A binder to this site on TusB, a sulfurtransferase complex subunit from Moritella, had to cover hydrophobic side chains on neighbouring helices while accommodating the charged and polar groups around them. Burying carbon is generally favorable, but burying a polar group is costly unless a partner replaces its water.

Target sequence: MLHIIKSSPFSKNTFIDSLAYLNDGDAVIFIQDAVVITASQHKYAKILQDLTSQISIYTLSEDLKARGLKCILGKQVSYSEFVNLTTVHLQTQTWN

Starting nanobody sequence: EVQLVESGGGLVQPGGSLTLSCAASGSISGVLLMAWYRQAPGKKRELVAGIFSTGIIEYADSVKGRFTISRDNAKNSVYLQMNSLRAEDTAVYYCAVIYIKGRLNTHWGQGTLVTVSS

Here is the predicted structure of the unmutated complex.
């Protein structure tokens, strides 16, 4: 399953809420305001690092650029790569 | 293999207090998060409070200042102190333990019903 996280973990609990529903073979992509979690040292950085050993973690390059941010955790993907991710996973779950 | 045993639910009047307990049996090595979720009738199961292995504590906005999560490592237990209870807190409360070592998986308890009614 591809989990799509749209909101910053600093404004909403949606990423933390999603953790209970992650399984092996799932992927997570951060888009919109959620890209900040991949772009700085913060209290969730260790948790995110631990997750990258178990699941694929992506962040949308276009949304990072729009916010003047650089990725330091996870893998940057373009919008076209994001569209491809939605086709290779059988199911998607959005977390607003 | 972990088994979770929840207790402490019941009927309480608005403004009242309850303490929920969750005892984990077996190894808690590799725990990422110990948490309480709740599910009200007709609603999705939602996070109430969680305590990470790093010591970070998170609360849902609707319970901040009223609920307190705590952990007793000697008893492999997590607690939810619920104060100033409201009708909207009526739900089945679930203990969850999220593991990351070896495999990413979540163990759920059976749930304990909390009813807040005058």
């Amino acid at each position: 399953m591809l989990h799509i996280i749209k909101s910053s973990p600093f404004s909403k609990n949606t990423f933390i809420d999603s953790l209970a529903y992650l399984n092996d073979g799932d992927a997570v992509i951060f888009i919109q305001d959620a890209v900040v979690i991949t772009a700085s040292q913060h209290k969730y950085a260790k948790i995110l690092q631990d997750l990258t050993s178990q699941i694929s973690i992506y962040t949308l390059s276009e949304d990072l650029k729009a916010r003047g941010l650089k990725c330091i955790l996870g893998k940057q993907v373009s919008y076209s790569e994001f569209v491809n991710l939605t086709t290779v996973h059988l199911q998607t779950q959005t977390w607003n | 293999e972990v088994q979770l045993v929840e207790s402490g639910g019941g009927l309480v009047q608005p403004g009242g207090s309850l303490t929920l307990s969750c005892a984990a049996s077996g190894s808690i090595s590799g725990v990422l998060l110990m948490a309480w979720y709740r599910q009200a009738p007709g609603k999705k199961r939602e996070l109430v409070a969680g305590i990470f292995s790093t010591g970070i504590i998170e609360y849902a906005d609707s319970v901040k200042g009223r609920f307190t999560i705590s952990r007793d490592n000697a008893k492999n237990s997590v607690y939810l102190q619920m104060n100033s209870l409201r009708a909207e807190d009526t739900a089945v409360y679930y203990c969850a333990v999220i593991y990351i070592k070896g495999r990413l998986n979540t163990h759920w308890g059976q749930g304990t019903l909390v009813t807040v009614s005058s």

Structures and effects on binding were all computed, not measured. Each candidate was built from the best design so far, the incumbent, and compared with it. Residues were numbered sequentially along each chain, without an antibody numbering scheme.

## Candidate 1: positions 98 and 100

Two CDR3 mutations came together: I to V at position 98 and I to Y at position 100. I98 had touched target L19 and A20, and I100 target D50, L51 and Q54. In predicted binding, the variant was essentially unchanged, so the start remained the incumbent. Of those target partners, V98 kept only A20 and Y100 only Q54. The pair alone could not distinguish two neutral mutations from two that cancelled.

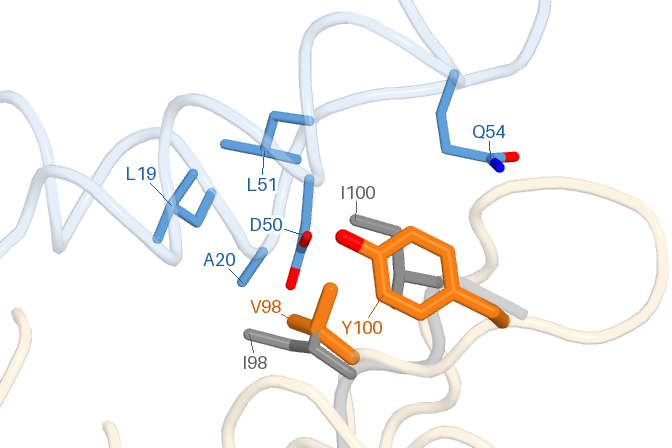
I to V at position 98 and I to Y at position 100 (old gray, new orange), with target L19, A20, D50, L51 and Q54 (blue). The close-ups each come from a single predicted structure, whose polar contacts are dashed; some don't hold up in repeat predictions, and the text doesn't count them.

## Candidate 2: position 98

I to V at position 98 was tried alone, shortening the side chain that met target L19 and A20. The computed call was better, making this the incumbent. V98 retained target A20, while binder L33 now reached target L19. Removing one carbon may have let the surfaces settle together, which suggested that tyrosine had cancelled this benefit in candidate 1.

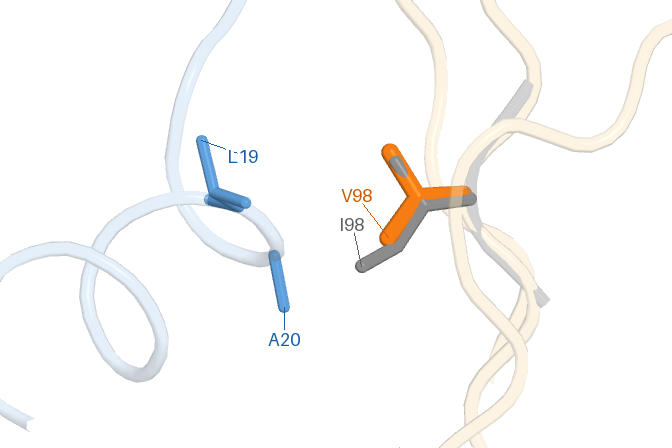
I to V at position 98, with target L19 and A20.

## Candidate 3: positions 52 and 56

CDR2 received F to Y at position 52 and I to Y at position 56. F52 had rested against target I16, L19 and I47, and I56 against target K43. Carrying both, the binder was predicted to be far weaker than the incumbent. No reliable binding arrangement emerged. A hydroxyl among hydrophobic neighbours at position 52 may have been costly, but neither mutation was isolated.

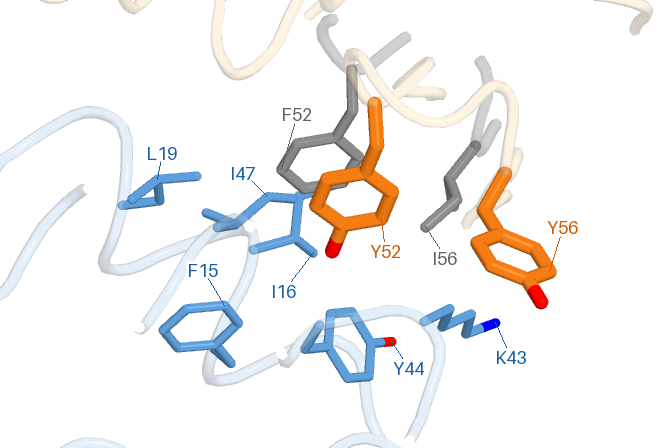
F to Y at position 52 and I to Y at position 56, with target I16, L19, K43 and I47.

## Candidate 4: positions 54 and 98

T to Y at position 54, in CDR2, accompanied V to W at position 98. T54 had contacted target K46, and V98 target A20. The pair was notable for greatly impairing predicted binding. The binder could not be placed confidently. Tryptophan plausibly overfilled a space where valine had beaten isoleucine, though tyrosine may have contributed.

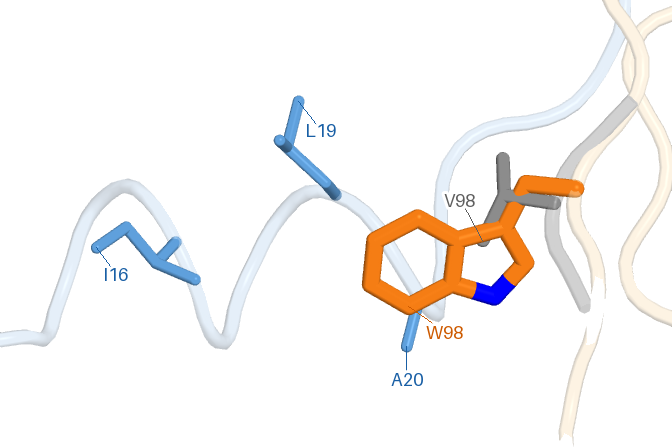
V to W at position 98, with target I16, L19 and A20.

## Candidate 5: positions 32 and 102

L to W at position 32, in CDR1, joined G to R at position 102, in CDR3. L32 had touched target I47, while G102 only grazed target Q54. Set against the incumbent, the variant's modelled binding was judged better, and both mutations were carried forward. W32 spanned target L19, I47, D50 and L51 and hydrogen-bonded to D50, whereas R102 stayed peripheral. Tryptophan's broad ring and NH donor seemed suited to this mixed surface, but the pair left credit unassigned.

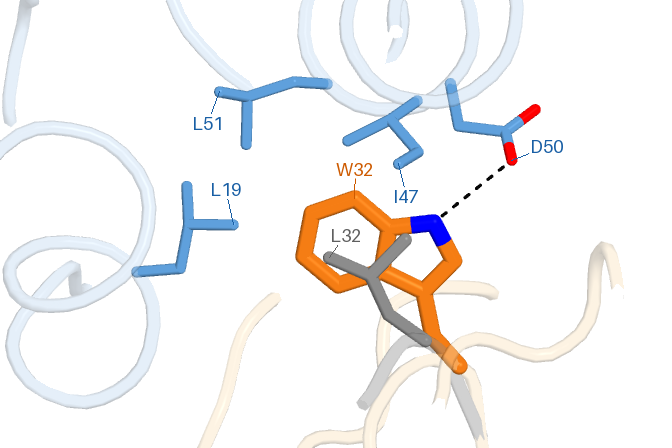
L to W at position 32, with target L19, I47, D50 and L51.

## Candidate 6: position 32

W to L at position 32 removed the ring covering target L19, I47, D50 and L51, leaving binder R102 in place. Introducing it lowered predicted affinity, so W32 stayed. Leucine reached only target I47 and L51 and lacked the hydrogen bond. Tryptophan itself therefore helped in this background, probably through its reach and polar contact.

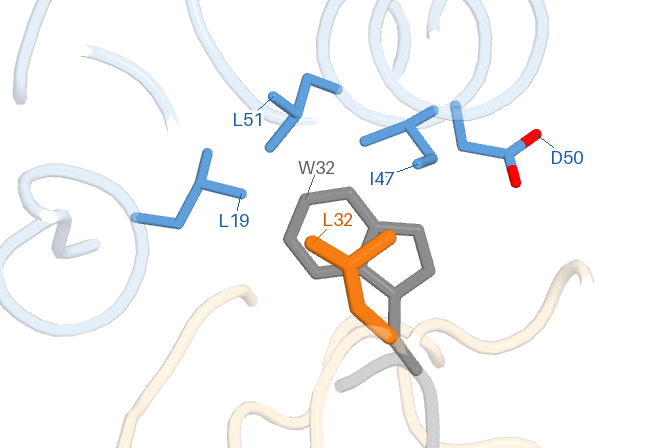
W to L at position 32, with target L19, I47, D50 and L51.

## Candidate 7: positions 100 and 104

CDR3 received I to Y at position 100 and L to M at position 104. I100 had lain against target D50, L51 and Q54, and L104 against target L22 and I55. In expected binding, the variant was severely impaired. Y100 lost target L51, while M104 contacted target L22, N23 and L51. Tyrosine again seemed a poor fit, although methionine's share was unknown.

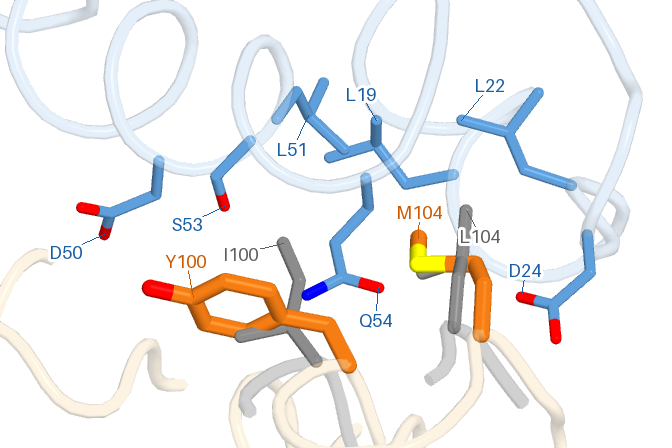
I to Y at position 100 and L to M at position 104, with target L22, D50, L51 and Q54.

## Candidate 8: position 58

E to H at position 58 replaced a CDR2 glutamate that formed a salt bridge with target K43, hydrogen-bonded to target Y44 and touched target I16. The prediction came back worse. H58 hydrogen-bonded to target N13 and Y44, but the salt bridge vanished, as did two backbone hydrogen bonds elsewhere. A mostly neutral histidine probably could not replace the charge pairing.

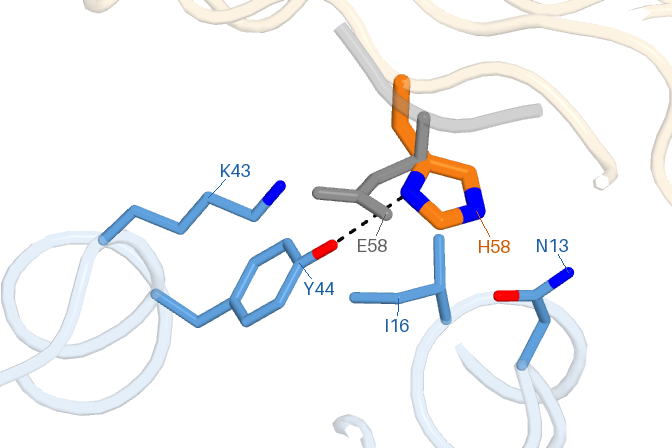
E to H at position 58, with target N13, I16, K43 and Y44.

## Candidate 9: position 52

F to L at position 52 replaced the ring touching target I16, L19 and I47. With leucine, the binder was predicted to be stronger than the incumbent, and succeeded it. L52 kept target I16 and I47 and exchanged L19 for Y44, while binder T54 gained target I47. A smaller, branched hydrophobe may have let CDR2 sit closer.

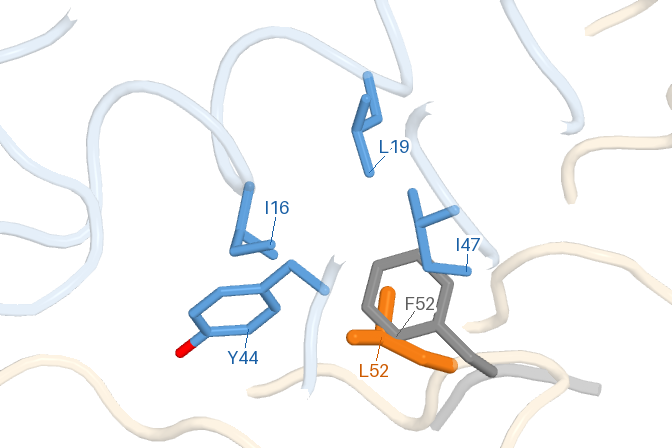
F to L at position 52, with target I16, L19, Y44 and I47.

## Candidate 10: position 33

L to I at position 33 altered a CDR1 residue that now only brushed target I16, L19 and A20. It merited attention because predicted binding fell sharply. No dependable complex was obtained, and such light contacts did not explain the loss. Branching nearer the backbone may have disturbed the binder's own packing.

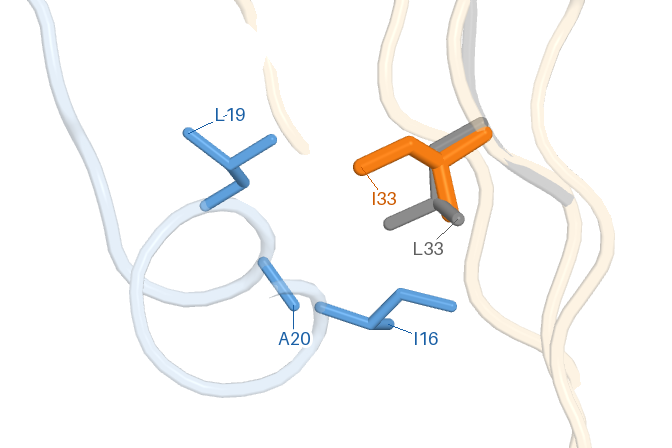
L to I at position 33, with target I16, L19 and A20.

## Candidate 11: position 32

W to L at position 32 was repeated, now alongside binder L52. W32 had still covered target L19, I47, D50 and L51. Compared with the incumbent, computed binding was judged roughly equivalent, and W32 was retained. Leucine again kept only target I47 and L51, so its contacts did not explain the contrast with candidate 6. Tryptophan's advantage apparently depended on position 52, which faced the same patch.

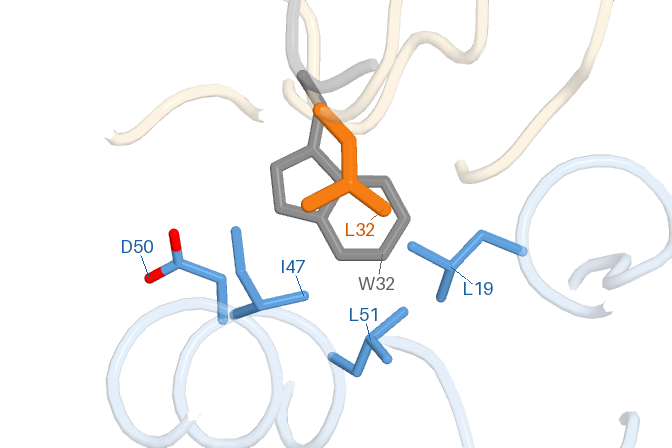
W to L at position 32, with target L19, I47, D50 and L51.

## Candidate 12: positions 101 and 104

K to D at position 101 accompanied L to R at position 104. K101 had skimmed target Q54; L104 had touched target L22 and N23, its backbone hydrogen-bonding to target D24. Introducing the pair greatly lowered modelled affinity. D101 remained marginal, and R104 held no stable contact. Replacing a hydrophobic anchor with a charge may have loosened CDR3, though the charge reversal at position 101 could also have mattered.

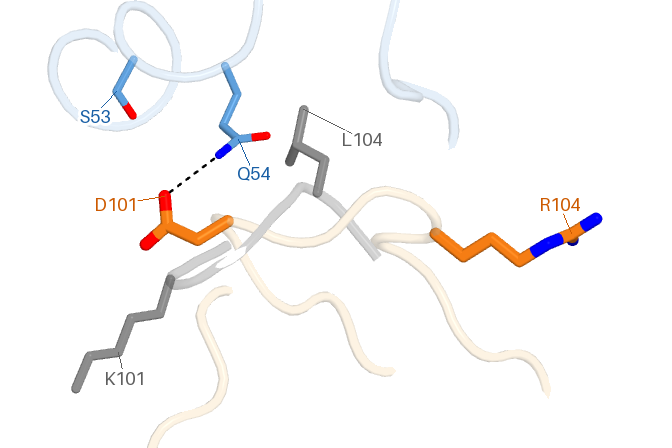
K to D at position 101 and L to R at position 104, with target S53 and Q54 and the old binder overlaid on the new pose.

## Candidate 13: position 106

T to E at position 106 changed a CDR3 threonine that sat against target A20 and hydrogen-bonded to its backbone. As for binding, the variant was predicted to be heavily impaired. It had no convincing placement on the target. Glutamate, longer and charged, probably could neither fit there nor donate a hydrogen bond as a hydroxyl could.

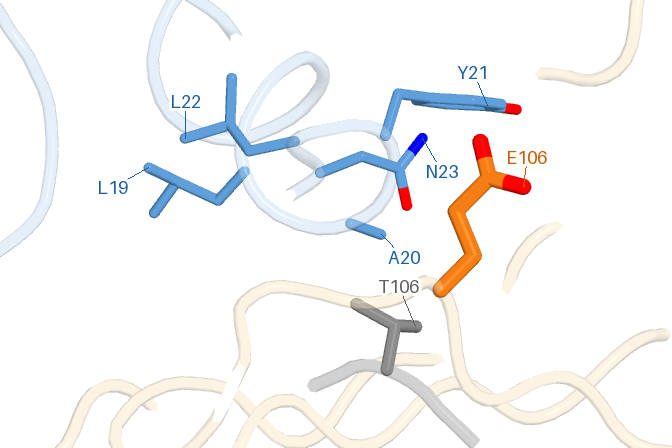
T to E at position 106, with target L19 through N23.

## Candidate 14: positions 102 and 103

R to P at position 102 came with R to K at position 103. Both arginines had grazed target Q54, and R103 also target D24. The computed call was no real difference, and neither mutation was kept. K103 formed a salt bridge with target D24, but binder L104 lost its hydrogen bond there and binder I100 lost target L51. Gains and losses may have balanced.

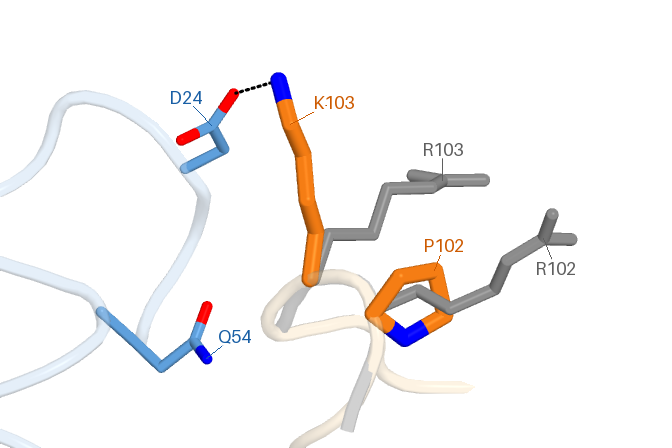
R to P at position 102 and R to K at position 103, with target D24 and Q54.

## Candidate 15: position 101

K to R at position 101 changed a residue in faint contact with target Q54. Carrying arginine, the binder was expected to bind much like the incumbent, which stayed. R101 was equally peripheral, so exchanging positive side chains presumably changed little.

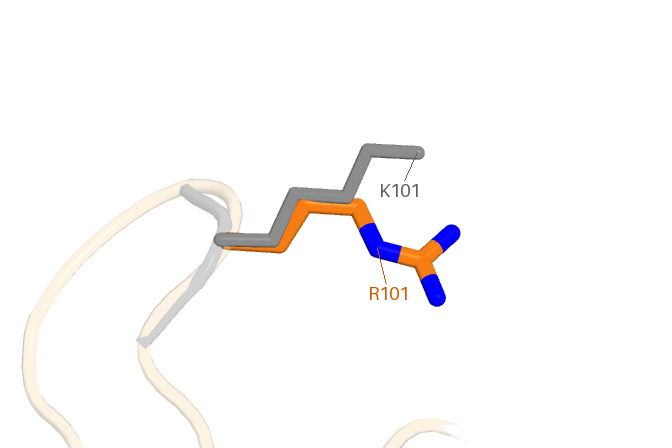
K to R at position 101, with no target residue near enough to draw.

## Candidate 16: position 102

R to N at position 102 removed a charge from a residue that scarcely met target Q54. It was informative because predicted binding hardly moved; R102 stayed. N102 made the same slight contact, suggesting that this position did not need arginine.

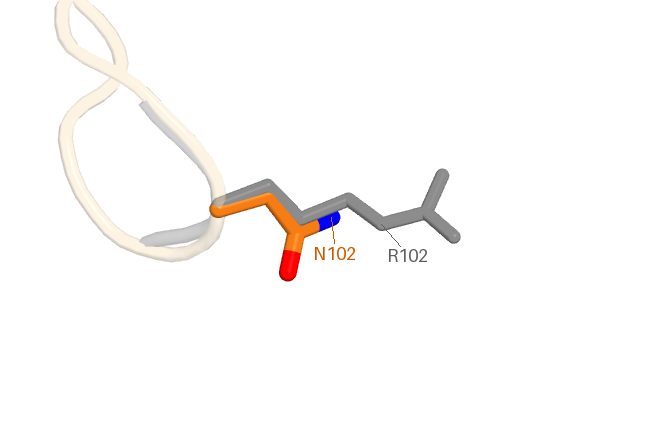
R to N at position 102, with no target residue near enough to draw.

## Candidate 17: position 100

I to F at position 100 replaced the side chain lying against target D50, L51 and Q54. Weighed against the incumbent, its predicted binding was judged worse. F100 touched the same residues but lost the backbone hydrogen bond to target Q54. Together with the tyrosine variants, this suggested that aromatic rings fitted less well than isoleucine.

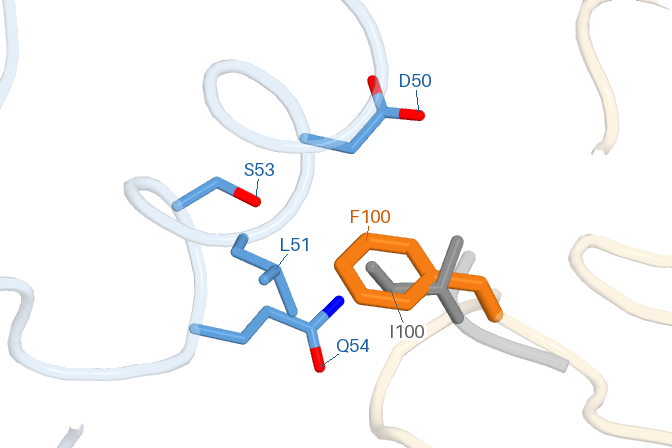
I to F at position 100, with target D50, L51, S53 and Q54.

## What the predictions favored

Candidate 9 was the best design overall, with far better predicted binding than the start. It differed by carrying W32, L52, V98 and R102.

Final sequence: EVQLVESGGGLVQPGGSLTLSCAASGSISGVWLMAWYRQAPGKKRELVAGILSTGIIEYADSVKGRFTISRDNAKNSVYLQMNSLRAEDTAVYYCAVVYIKRRLNTHWGQGTLVTVSS

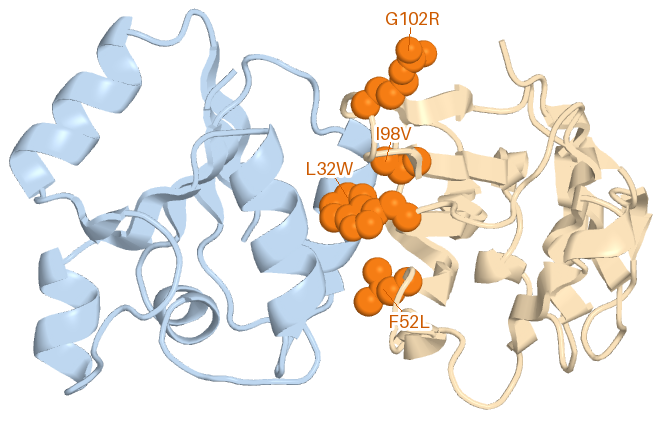
The final complex, with the target pale blue, the binder pale orange and side chains differing from the start as orange spheres.

The predictions favored compact aliphatic side chains against the target's helices: binder L52 on target I16, Y44 and I47, V98 on target A20, and I100 on target D50, L51 and Q54. Binder W32 added broad coverage, although leucine did about as well once L52 was present. Binder L104 covered the loop at target L22 and N23, and framework residues Y37, L47 and W108, never varied, lined the helix around target A20.

The preferred polar groups had specific partners: an acid at binder position 58 for target K43, and a small hydroxyl side chain at 106 for the backbone of target A20. Binder positions 101 to 103 tolerated several substitutions.

The predictions argued against isoleucine at binder position 33, histidine at 58, aromatics at 100 and glutamate at 106. Tyrosine at 52, 54 or 56, tryptophan at 98, aspartate at 101 and methionine or arginine at 104 were also suspect, though tested only in pairs. Overall, the modelled site favored closely fitting hydrophobes and matched polar contacts, with extra bulk shown to help only at position 32.